The target was the YmcA protein from Brochothrix.

Target sequence: MFSEEDILNKTAELTAAIQRTEEVAFYREVEKQIENNQKIATRIASIKALQKEVVNLEHYKKVNAAKAINDEIDAIQASINELPIVQQFRQSQVDVNELLQLMMRNMTLAVNNEMEEPTNR

Starting minibinder sequence: NEVLEELSSLMSLVRKYFRQYKDDIDDDDDDDDDDDDDEAEAILAGIIKAIAKALVLAAIGAEEKKNNQ

In silico complex, binder last:
Amino acid sequence: MFSEEDILNKTAELTAAIQRTEEVAFYREVEKQIENNQKIATRIASIKALQKEVVNLEHYKKVNAAKAINDEIDAIQASINELPIVQQFRQSQVDVNELLQLMMRNMTLAVNNEMEEPTNR
Amino acid sequence: NEVLEELSSLMSLVRKYFRQYKDDIDDDDDDDDDDDDDEAEAILAGIIKAIAKALVLAAIGAEEKKNNQ
């Protein structure tokens, strides 16, 4: 009567509804803007190059030089975090995570009600 | 509130499926009740985990991610 296919179909409807929420739509839009942002891409490329340099310096036991490069990495990371679009992205991640946590809590409650003794009707 | 309504409908369907599954296994001669309860709980947990994974992928992983850090 009820099948796994019915569950899968309803789940697909729910996933489509999730993608239509303001939270997920905004997250995806900001993510796309970040991926296309040349200033961010350039700074991330610099960080990756500096991280490779740190690995090399640590391999050769050049601790003071590695620390200086790590400080430079931290400064670039801070400059990325100060960008308004990056702040929007982090907030969108929080909002989407809160939506997901709400859904997980609702599923947990529904499961707990099913696993408990029936309540008085 | 479309999402919460769809979630509630999905969970109602999951509960009906789970009750039907339990009824089907109760037709067997039960020699060991502990095994049947553990198996039923594992099936329900597996369904819930599969649904949870699909929801996370829909929210943050539906589009293939390019390199990001």
């Amino acid at each position: 009567m009820f099948s796994e296919e019915d569950i899968l179909n309803k789940t697909a409807e729910l996933t489509a509804a999730i993608q239509r929420t303001e939270e997920v739509a905004f997250y995806r839009e900001v993510e796309k803007q970040i991926e296309n942002n040349q200033k961010i891409a350039t700074r991330i490329a610099s960080i990756k190059a500096l991280q490779k340099e740190v690995v090399n310096l640590e391999h050769y036991k050049k601790v003071n030089a590695a620390k200086a490069i790590n400080d430079e990495i931290d400064a670039i990371q801070a400059s990325i975090n100060e960008l308004p679009i990056v702040q929007q992205f982090r907030q969108s991640q929080v909002d989407v995570n809160e939506l997901l946590q709400l859904m997980m809590r609702n599923m947990t409650l529904a499961v707990n009600n099913e696993m408990e003794e029936p309540t008085n009707r | 509130n479309e999402v919460l309504e769809e979630l509630s409908s999905l969970m109602s369907l999951v509960r009906k499926y789970f009750r039907q599954y339990k009824d089907d296994i109760d037709d067997d001669d039960d020699d060991d009740d502990d095994d049947d309860d553990d198996e039923a709980e594992a099936i329900l947990a597996g369904i819930i985990k599969a649904i949870a994974k699909a929801l996370v992928l829909a929210a943050i992983g539906a589009e293939e991610k390019k390199n990001n850090q």

All structures, and all verdicts on whether a mutation strengthened, weakened or preserved binding, were computed rather than measured.

## Trial 1

Per the model, binding after S9G/I48V/L55F moved sharply downward relative to the starting design, which remained the incumbent. In binder helix 1, Ser9 had hydrogen-bonded to target Lys10. In helix 2, Ile48 had touched target Val111, and Leu55 had sat among target Leu14, Ile18, Met103 and Met107. The variant could not be placed reliably, so its new contacts were unknown.

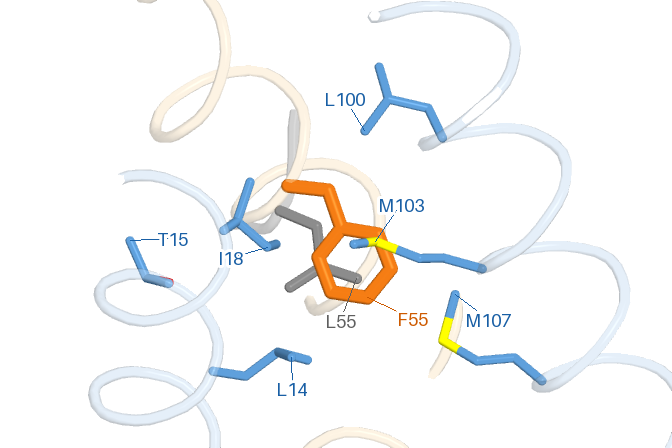
L55F beside target Leu14, Ile18, Met103 and Met107, with the old side chain gray, the new one orange and target residues blue. The close-ups each come from a single predicted structure, whose polar contacts are dashed; a bond that most other predictions lack is treated as absent in the text.

## Trial 2

The L13F/L55F variant's predicted binding fell far short of the incumbent's. Binder Leu13 had rested against target Phe2, Asp6 and Ile7, and Leu55 against the hydrophobic patch around target Met103. No dependable complex emerged. A rigid aromatic ring may have fitted poorly at either site.

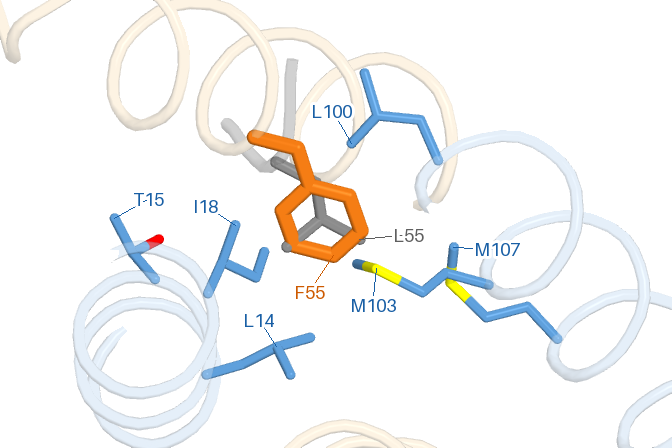
L55F with target Leu14, Ile18, Met103 and Met107.

## Trial 3

Had Y17S/R19N been made, binding would probably have been severely compromised, and the model gave no clear binding mode. Binder Tyr17 had covered target Phe2, Ser3, Glu4 and Ile7 and hydrogen-bonded to that glutamate, while binder Arg19 had formed a salt bridge with target Glu114. Shorter, neutral side chains plausibly could not replace those interactions.

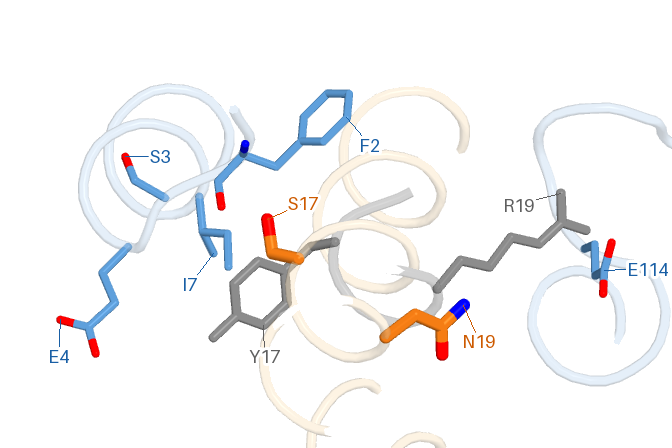
Y17S/R19N with target Phe2, Ser3, Glu4, Ile7 and Glu114.

## Trial 4

Modelled binding after V3I/I47L/A59V dropped far below the incumbent's. Binder Val3 had nestled among target Ala17, Ile18, Thr21 and Met103. On helix 2, Ile47 had grazed target Ile7 and Ala59 had met target Leu100. Added bulk at position 3 or 59 may have crowded the interface, but there was no trustworthy complex to check.

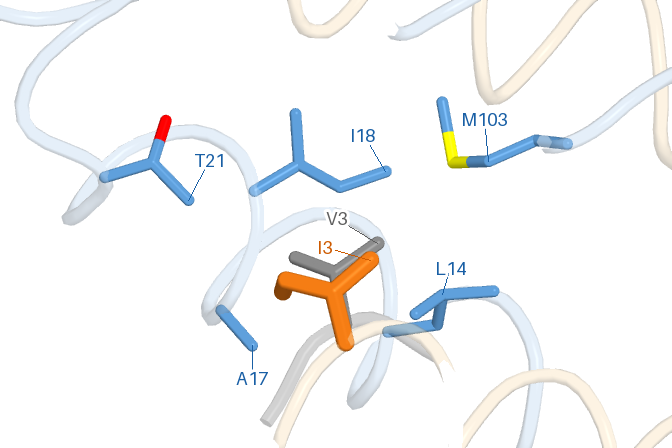
V3I with target Ala17, Ile18, Thr21 and Met103.

## Trial 5

The L10F/L13F variant greatly underperformed the incumbent in predicted binding. Binder Leu10 had lain against target Lys10 and Thr11, a helical turn from where binder Leu13 met target Ile7. The variant's placement was uncertain. Neighbouring rings might have held helix 1 away from the target.

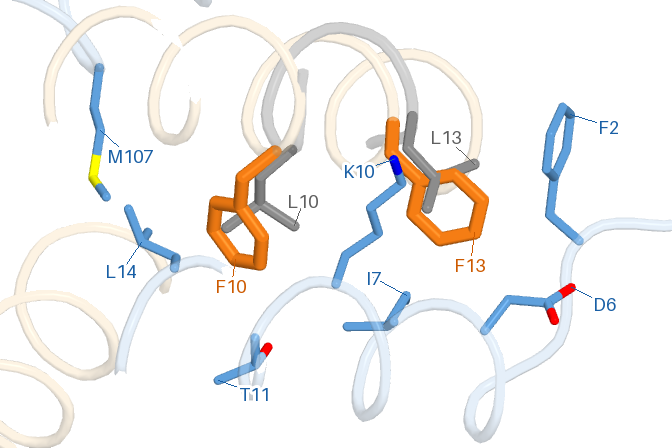
L10F/L13F with target Phe2, Asp6, Ile7, Lys10 and Thr11.

## Trial 6

With R15Q/K16Q, binding was expected to suffer badly. Binder Arg15 had leaned on target Glu114, and binder Lys16 on target Phe2. The glutamines removed positive charge from an already acidic binder facing an acidic target, a possible cause that the unresolved complex could not confirm.

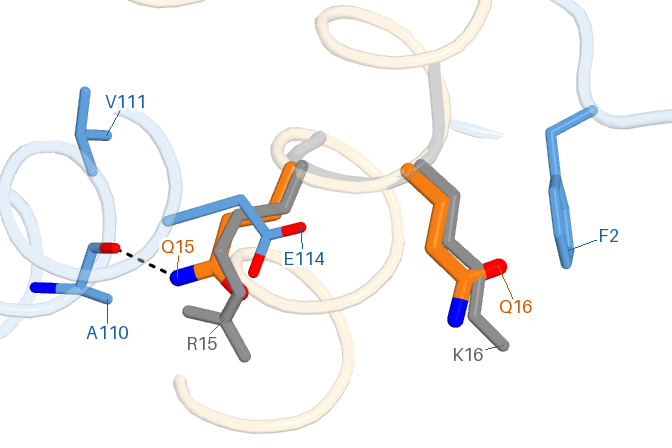
R15Q/K16Q with target Phe2 and Glu114.

## Trial 7

Per the model, binding after M11L/Y17F/I60K fell steeply from the incumbent's level. Binder Met11 had contacted target Met107 and Ala110, and binder Ile60 had contacted target Tyr27. The mutations shortened the first, charged the second and removed the hydroxyl of binder Tyr17, near target Glu4. No reliable arrangement emerged, and their effects could not be separated.

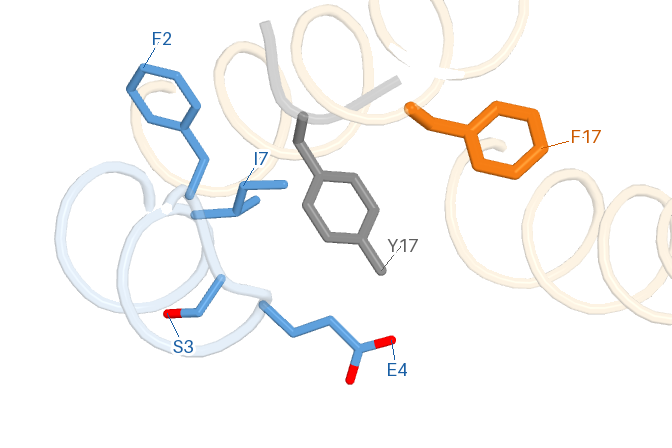
Y17F, overlaid on the earlier design's pose, with target Phe2, Ser3, Glu4 and Ile7.

## Trial 8

The K16P/A62S variant trailed far behind the incumbent in computed binding. Binder Lys16 had touched target Phe2, whereas binder Ala62 lay in a loop without lasting target contact. The model could not position the variant with confidence. Proline lacks a backbone amide hydrogen and may have disrupted helix 1.

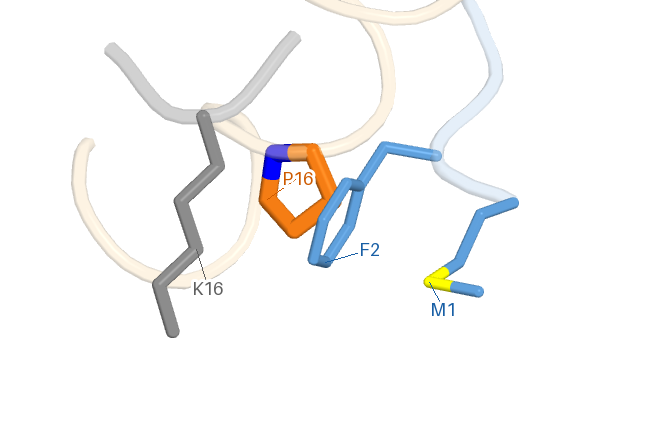
K16P, overlaid on the earlier design's pose, with target Met1 and Phe2.

## Trial 9

Had Q20V/A54Y been made, binding would have been much weaker, according to the model. Binder Gln20 had lain against target Met1 and Phe2, hydrogen-bonding to the latter's backbone, which a valine side chain cannot do. Binder Ala54 had only brushed target Thr11 and Thr15, and tyrosine may have lacked room there. The new contacts remained undetermined.

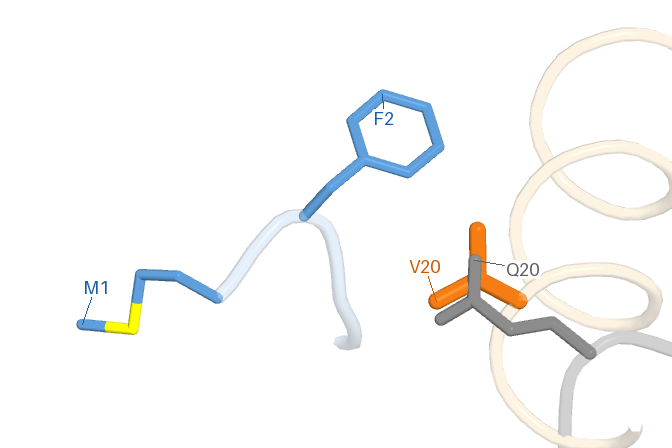
Q20V with target Met1 and Phe2.

## Trial 10

Predicted binding after Q20I/K66N moved far downward from the incumbent, with no credible bound structure. Binder Lys66, in a loop, had made no persistent target contact. Suspicion therefore fell mainly on replacing binder Gln20, whose hydrogen bond to the target Phe2 backbone was again impossible.

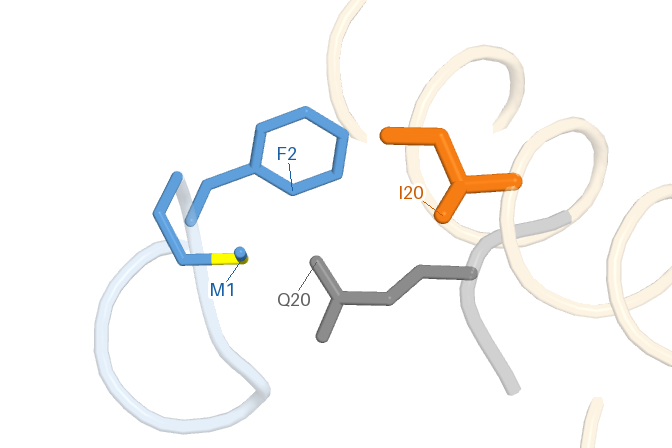
Q20I with target Met1 and Phe2.

## Trial 11

The E2K/Y17H/F18V variant's modelled binding underperformed the incumbent's by a wide margin. Binder Glu2 had formed a salt bridge with target Arg20, which lysine would tend to repel. The other mutations shrank binder Tyr17, beside target Ile7, and binder Phe18, against target Glu114 and Met115. Any of these could have contributed, and the bound geometry was unclear.

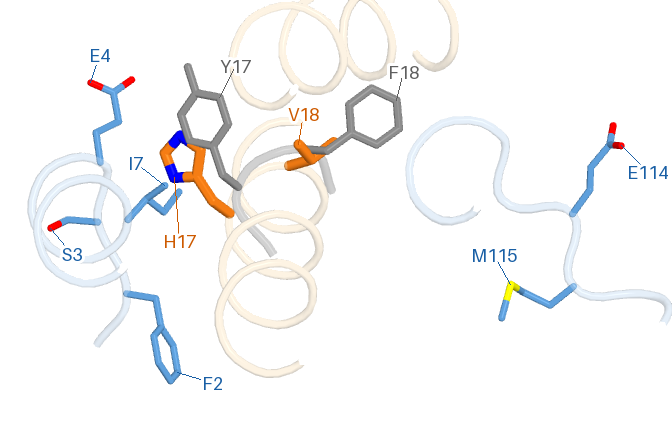
Y17H/F18V with target Phe2, Glu4, Ile7, Glu114 and Met115.

## Trial 12

With V3A/F18Y, binding was expected to improve, and this variant became the incumbent. Binder Ala3 kept only target Ala17 from valine's former partners, while binder Tyr18 met target Glu114 and Met115 as phenylalanine had.

Elsewhere, binder Glu6, Leu10 and Ile47 gained packing against target Ala17, Leu14 and Ile7, respectively, while binder Leu7 lost target Asn106 and binder Val56 lost target Leu100. The smaller residue at position 3 may have let helix 1 settle differently, although neither mutation was tested alone.

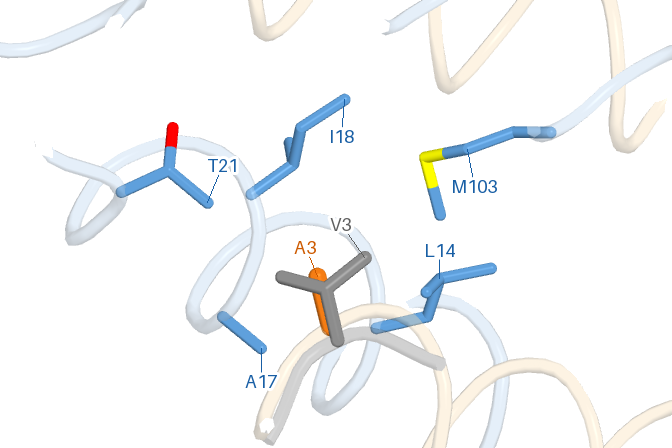
V3A with target Leu14, Ala17, Ile18, Thr21 and Met103.

## Trial 13

Per the model, binding after L4F/R15K/Y17R sank far below that of the new incumbent. Binder Leu4 had touched target Leu102, and binder Arg15 target Glu114. Chemically, the most drastic change put a flexible cation where the ring of binder Tyr17 had covered target Phe2 and Ile7. Without a dependable complex, the cause stayed open.

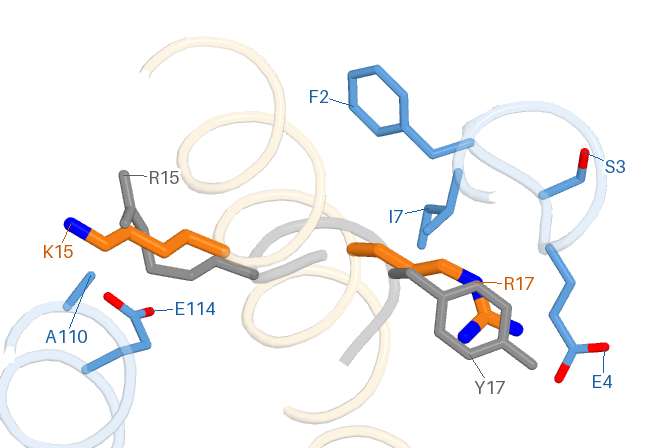
R15K/Y17R with target Phe2, Glu4, Ile7 and Glu114.

## Trial 14

The E2L/L13F/E64R variant was predicted to bind far less well than the incumbent, and its orientation was unresolved. Replacing binder Glu2 ruled out the salt bridge to target Arg20, and phenylalanine again displaced binder Leu13, whose partners now included target Lys10. Binder Glu64, a loop residue without a stable target partner, seemed a less likely cause.

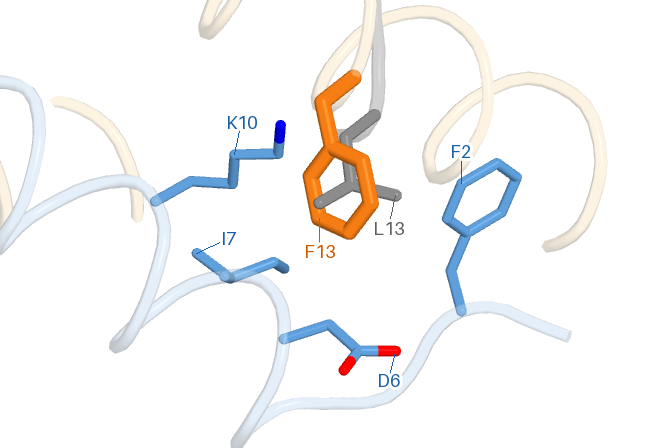
L13F with target Phe2, Asp6, Ile7 and Lys10.

## Trial 15

Had L13F/A54Q/A59S been made, binding would probably have been heavily impaired, and the model found no convincing fit. Glutamine enlarged binder Ala54 near target Thr11 and Thr15, while serine added polarity where binder Ala59 had met target Leu100. L13F had now fared poorly with several different companions, suggesting that the ring was unwelcome without isolating its effect.

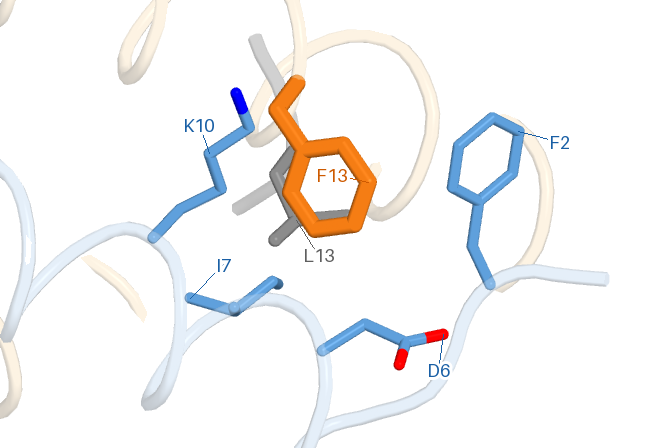
L13F beside target Phe2, Asp6, Ile7 and Lys10.

## Trial 16

Computed binding after A3K/E6D/S9Y declined sharply relative to the incumbent. Binder Glu6 and Ser9 had held target Lys10 through a salt bridge and a hydrogen bond, and binder Ala3 had sat against target Ala17. The new contacts were uncertain, but aspartate may have been too short, or lysine and tyrosine too large.

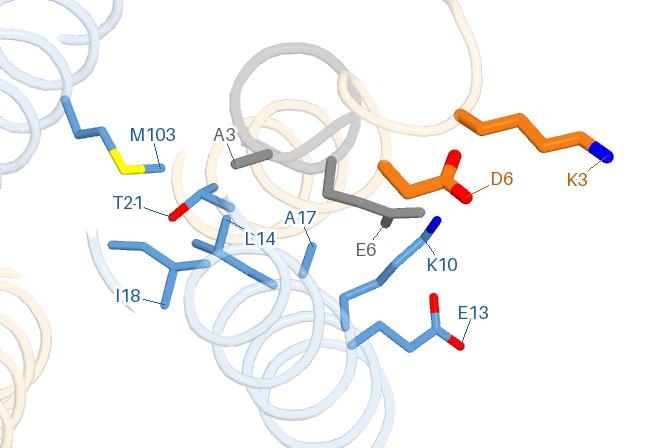
A3K/E6D, overlaid on the earlier design's pose, with target Lys10, Glu13, Leu14 and Ala17.

## Trial 17

The Y18T/E64H variant greatly underperformed the incumbent in predicted binding. Binder Thr18 lost tyrosine's hold on target Glu114 and Met115, while loop position 64 had no regular target contact before or after. Binder Arg19 also lost its packing and salt bridge with target Glu114, and binder Glu2 left target Ala17.

New contacts from binder Leu4 to target Met103 and binder Leu44 to target Val111 did not compensate. An aromatic ring at position 18 probably helped secure this end of the interface.

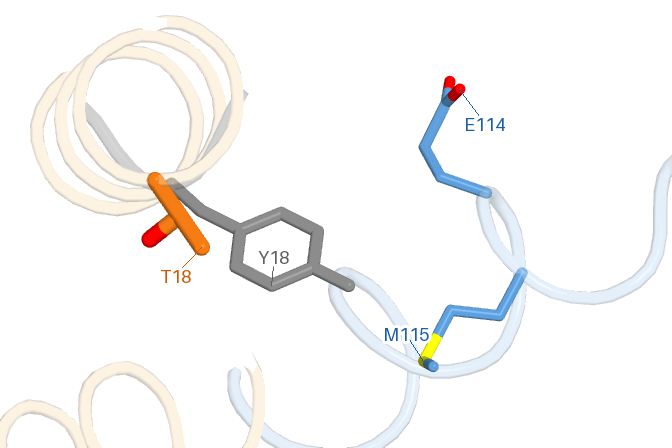
Y18T with target Glu114 and Met115.

## Trial 18

With A45M/A52K/L55M, binding was expected to strengthen, and these helix 2 mutations joined the incumbent. Binder Met55 kept leucine's contacts with target Leu14, Ile18 and Met103 and also reached target Met104 and Met107. Binder Lys52 retained target Met104 and added target Met107, which binder Ile48 now touched too. Binder Met45 just grazed target Val111, where alanine had made no sustained contact.

Long, flexible side chains, including lysine's hydrocarbon stem, plausibly moulded to this methionine-rich surface better than the phenylalanine tried earlier at position 55. The gain could not be assigned to any single mutation.

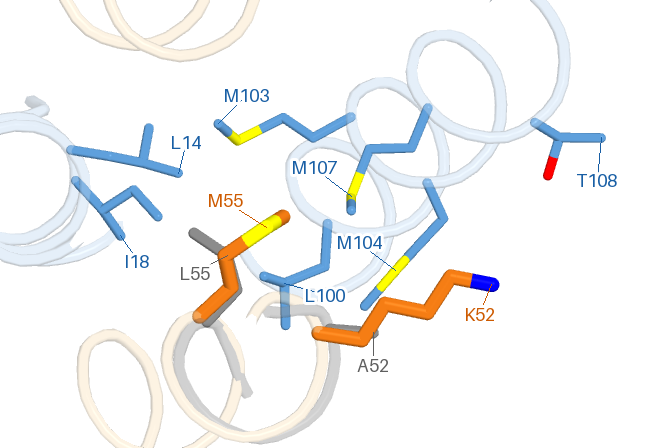
A52K/L55M with target Leu14, Ile18, Met103, Met104 and Met107.

## Trial 19

Per the model, binding after A3S/L13I moved steeply downward, and the incumbent stayed. Binder Ser3 touched target Ala17 and Ile18, as alanine by then did. Binder Ile13 kept target Phe2 and Lys10 but lost target Asp6 and Ile7. Binder Glu2 also parted from target Ala17, and binder Ala58 lost its backbone hydrogen bond to target Gln19. Isoleucine's branching near the backbone may have spoiled the fit, though serine's polarity could also have mattered.

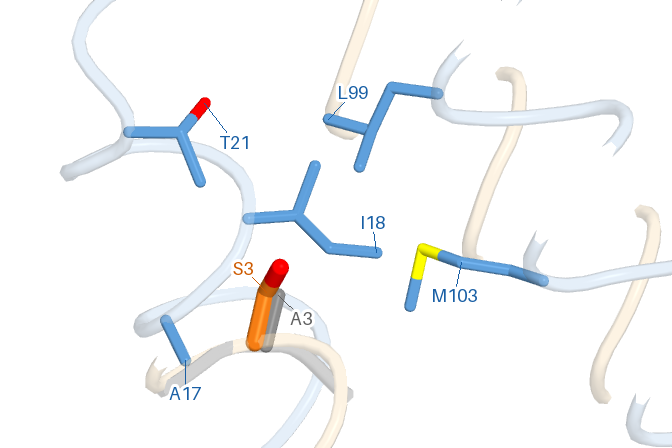
A3S with target Ala17, Ile18, Thr21 and Met103.

## The resulting design

The best design came from trial 18. It carried V3A/F18Y/A45M/A52K/L55M and was predicted to bind far better than the starting design, with a confidently modelled interface.

Final sequence: NEALEELSSLMSLVRKYYRQYKDDIDDDDDDDDDDDDDEAEAILMGIIKAIKKAMVLAAIGAEEKKNNQ

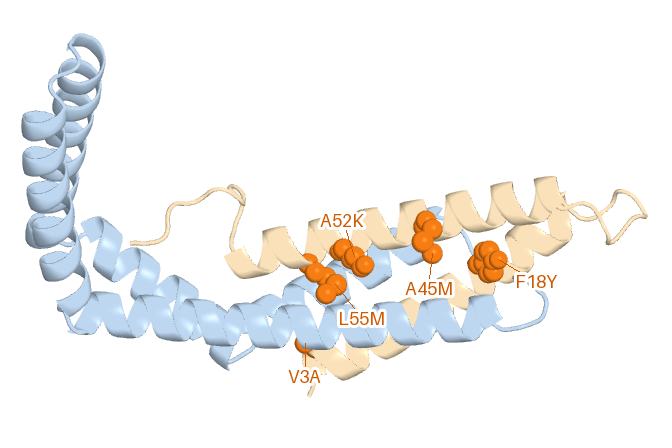
The whole final complex, with the target pale blue, the binder pale orange and side chains that differ from the start as orange spheres.

## What the predictions favored

The predictions favored a hydrophobic core in which binder Leu7, Leu10, Met11, Ile48, Ile51, Lys52 and Met55 together covered target Leu14, Ile18, Met103, Met104 and Met107. Flexible side chains at binder positions 52 and 55 and a small alanine at 3 featured in the improvements, always alongside other mutations.

Around that core, the preferred binder kept Leu13 and Tyr17 against target Phe2 and Ile7, with Gln20 hydrogen-bonding to the target backbone. It faced target Glu114 with an aromatic residue at 18 and arginines at 15 and 19. Binder Glu2 paired with target Arg20, and binder Glu6 and Ser9 with target Lys10.

The binder changes to avoid, inferred from combined mutations, were phenylalanine at 10, 13 or 55, isoleucine at 13, bulky or polar residues at 3, larger residues at 54 and proline within helix 1. The predictions also disfavored variants that replaced Tyr17 or Gln20, removed the ring at 18 or gave up the flanking salt bridges.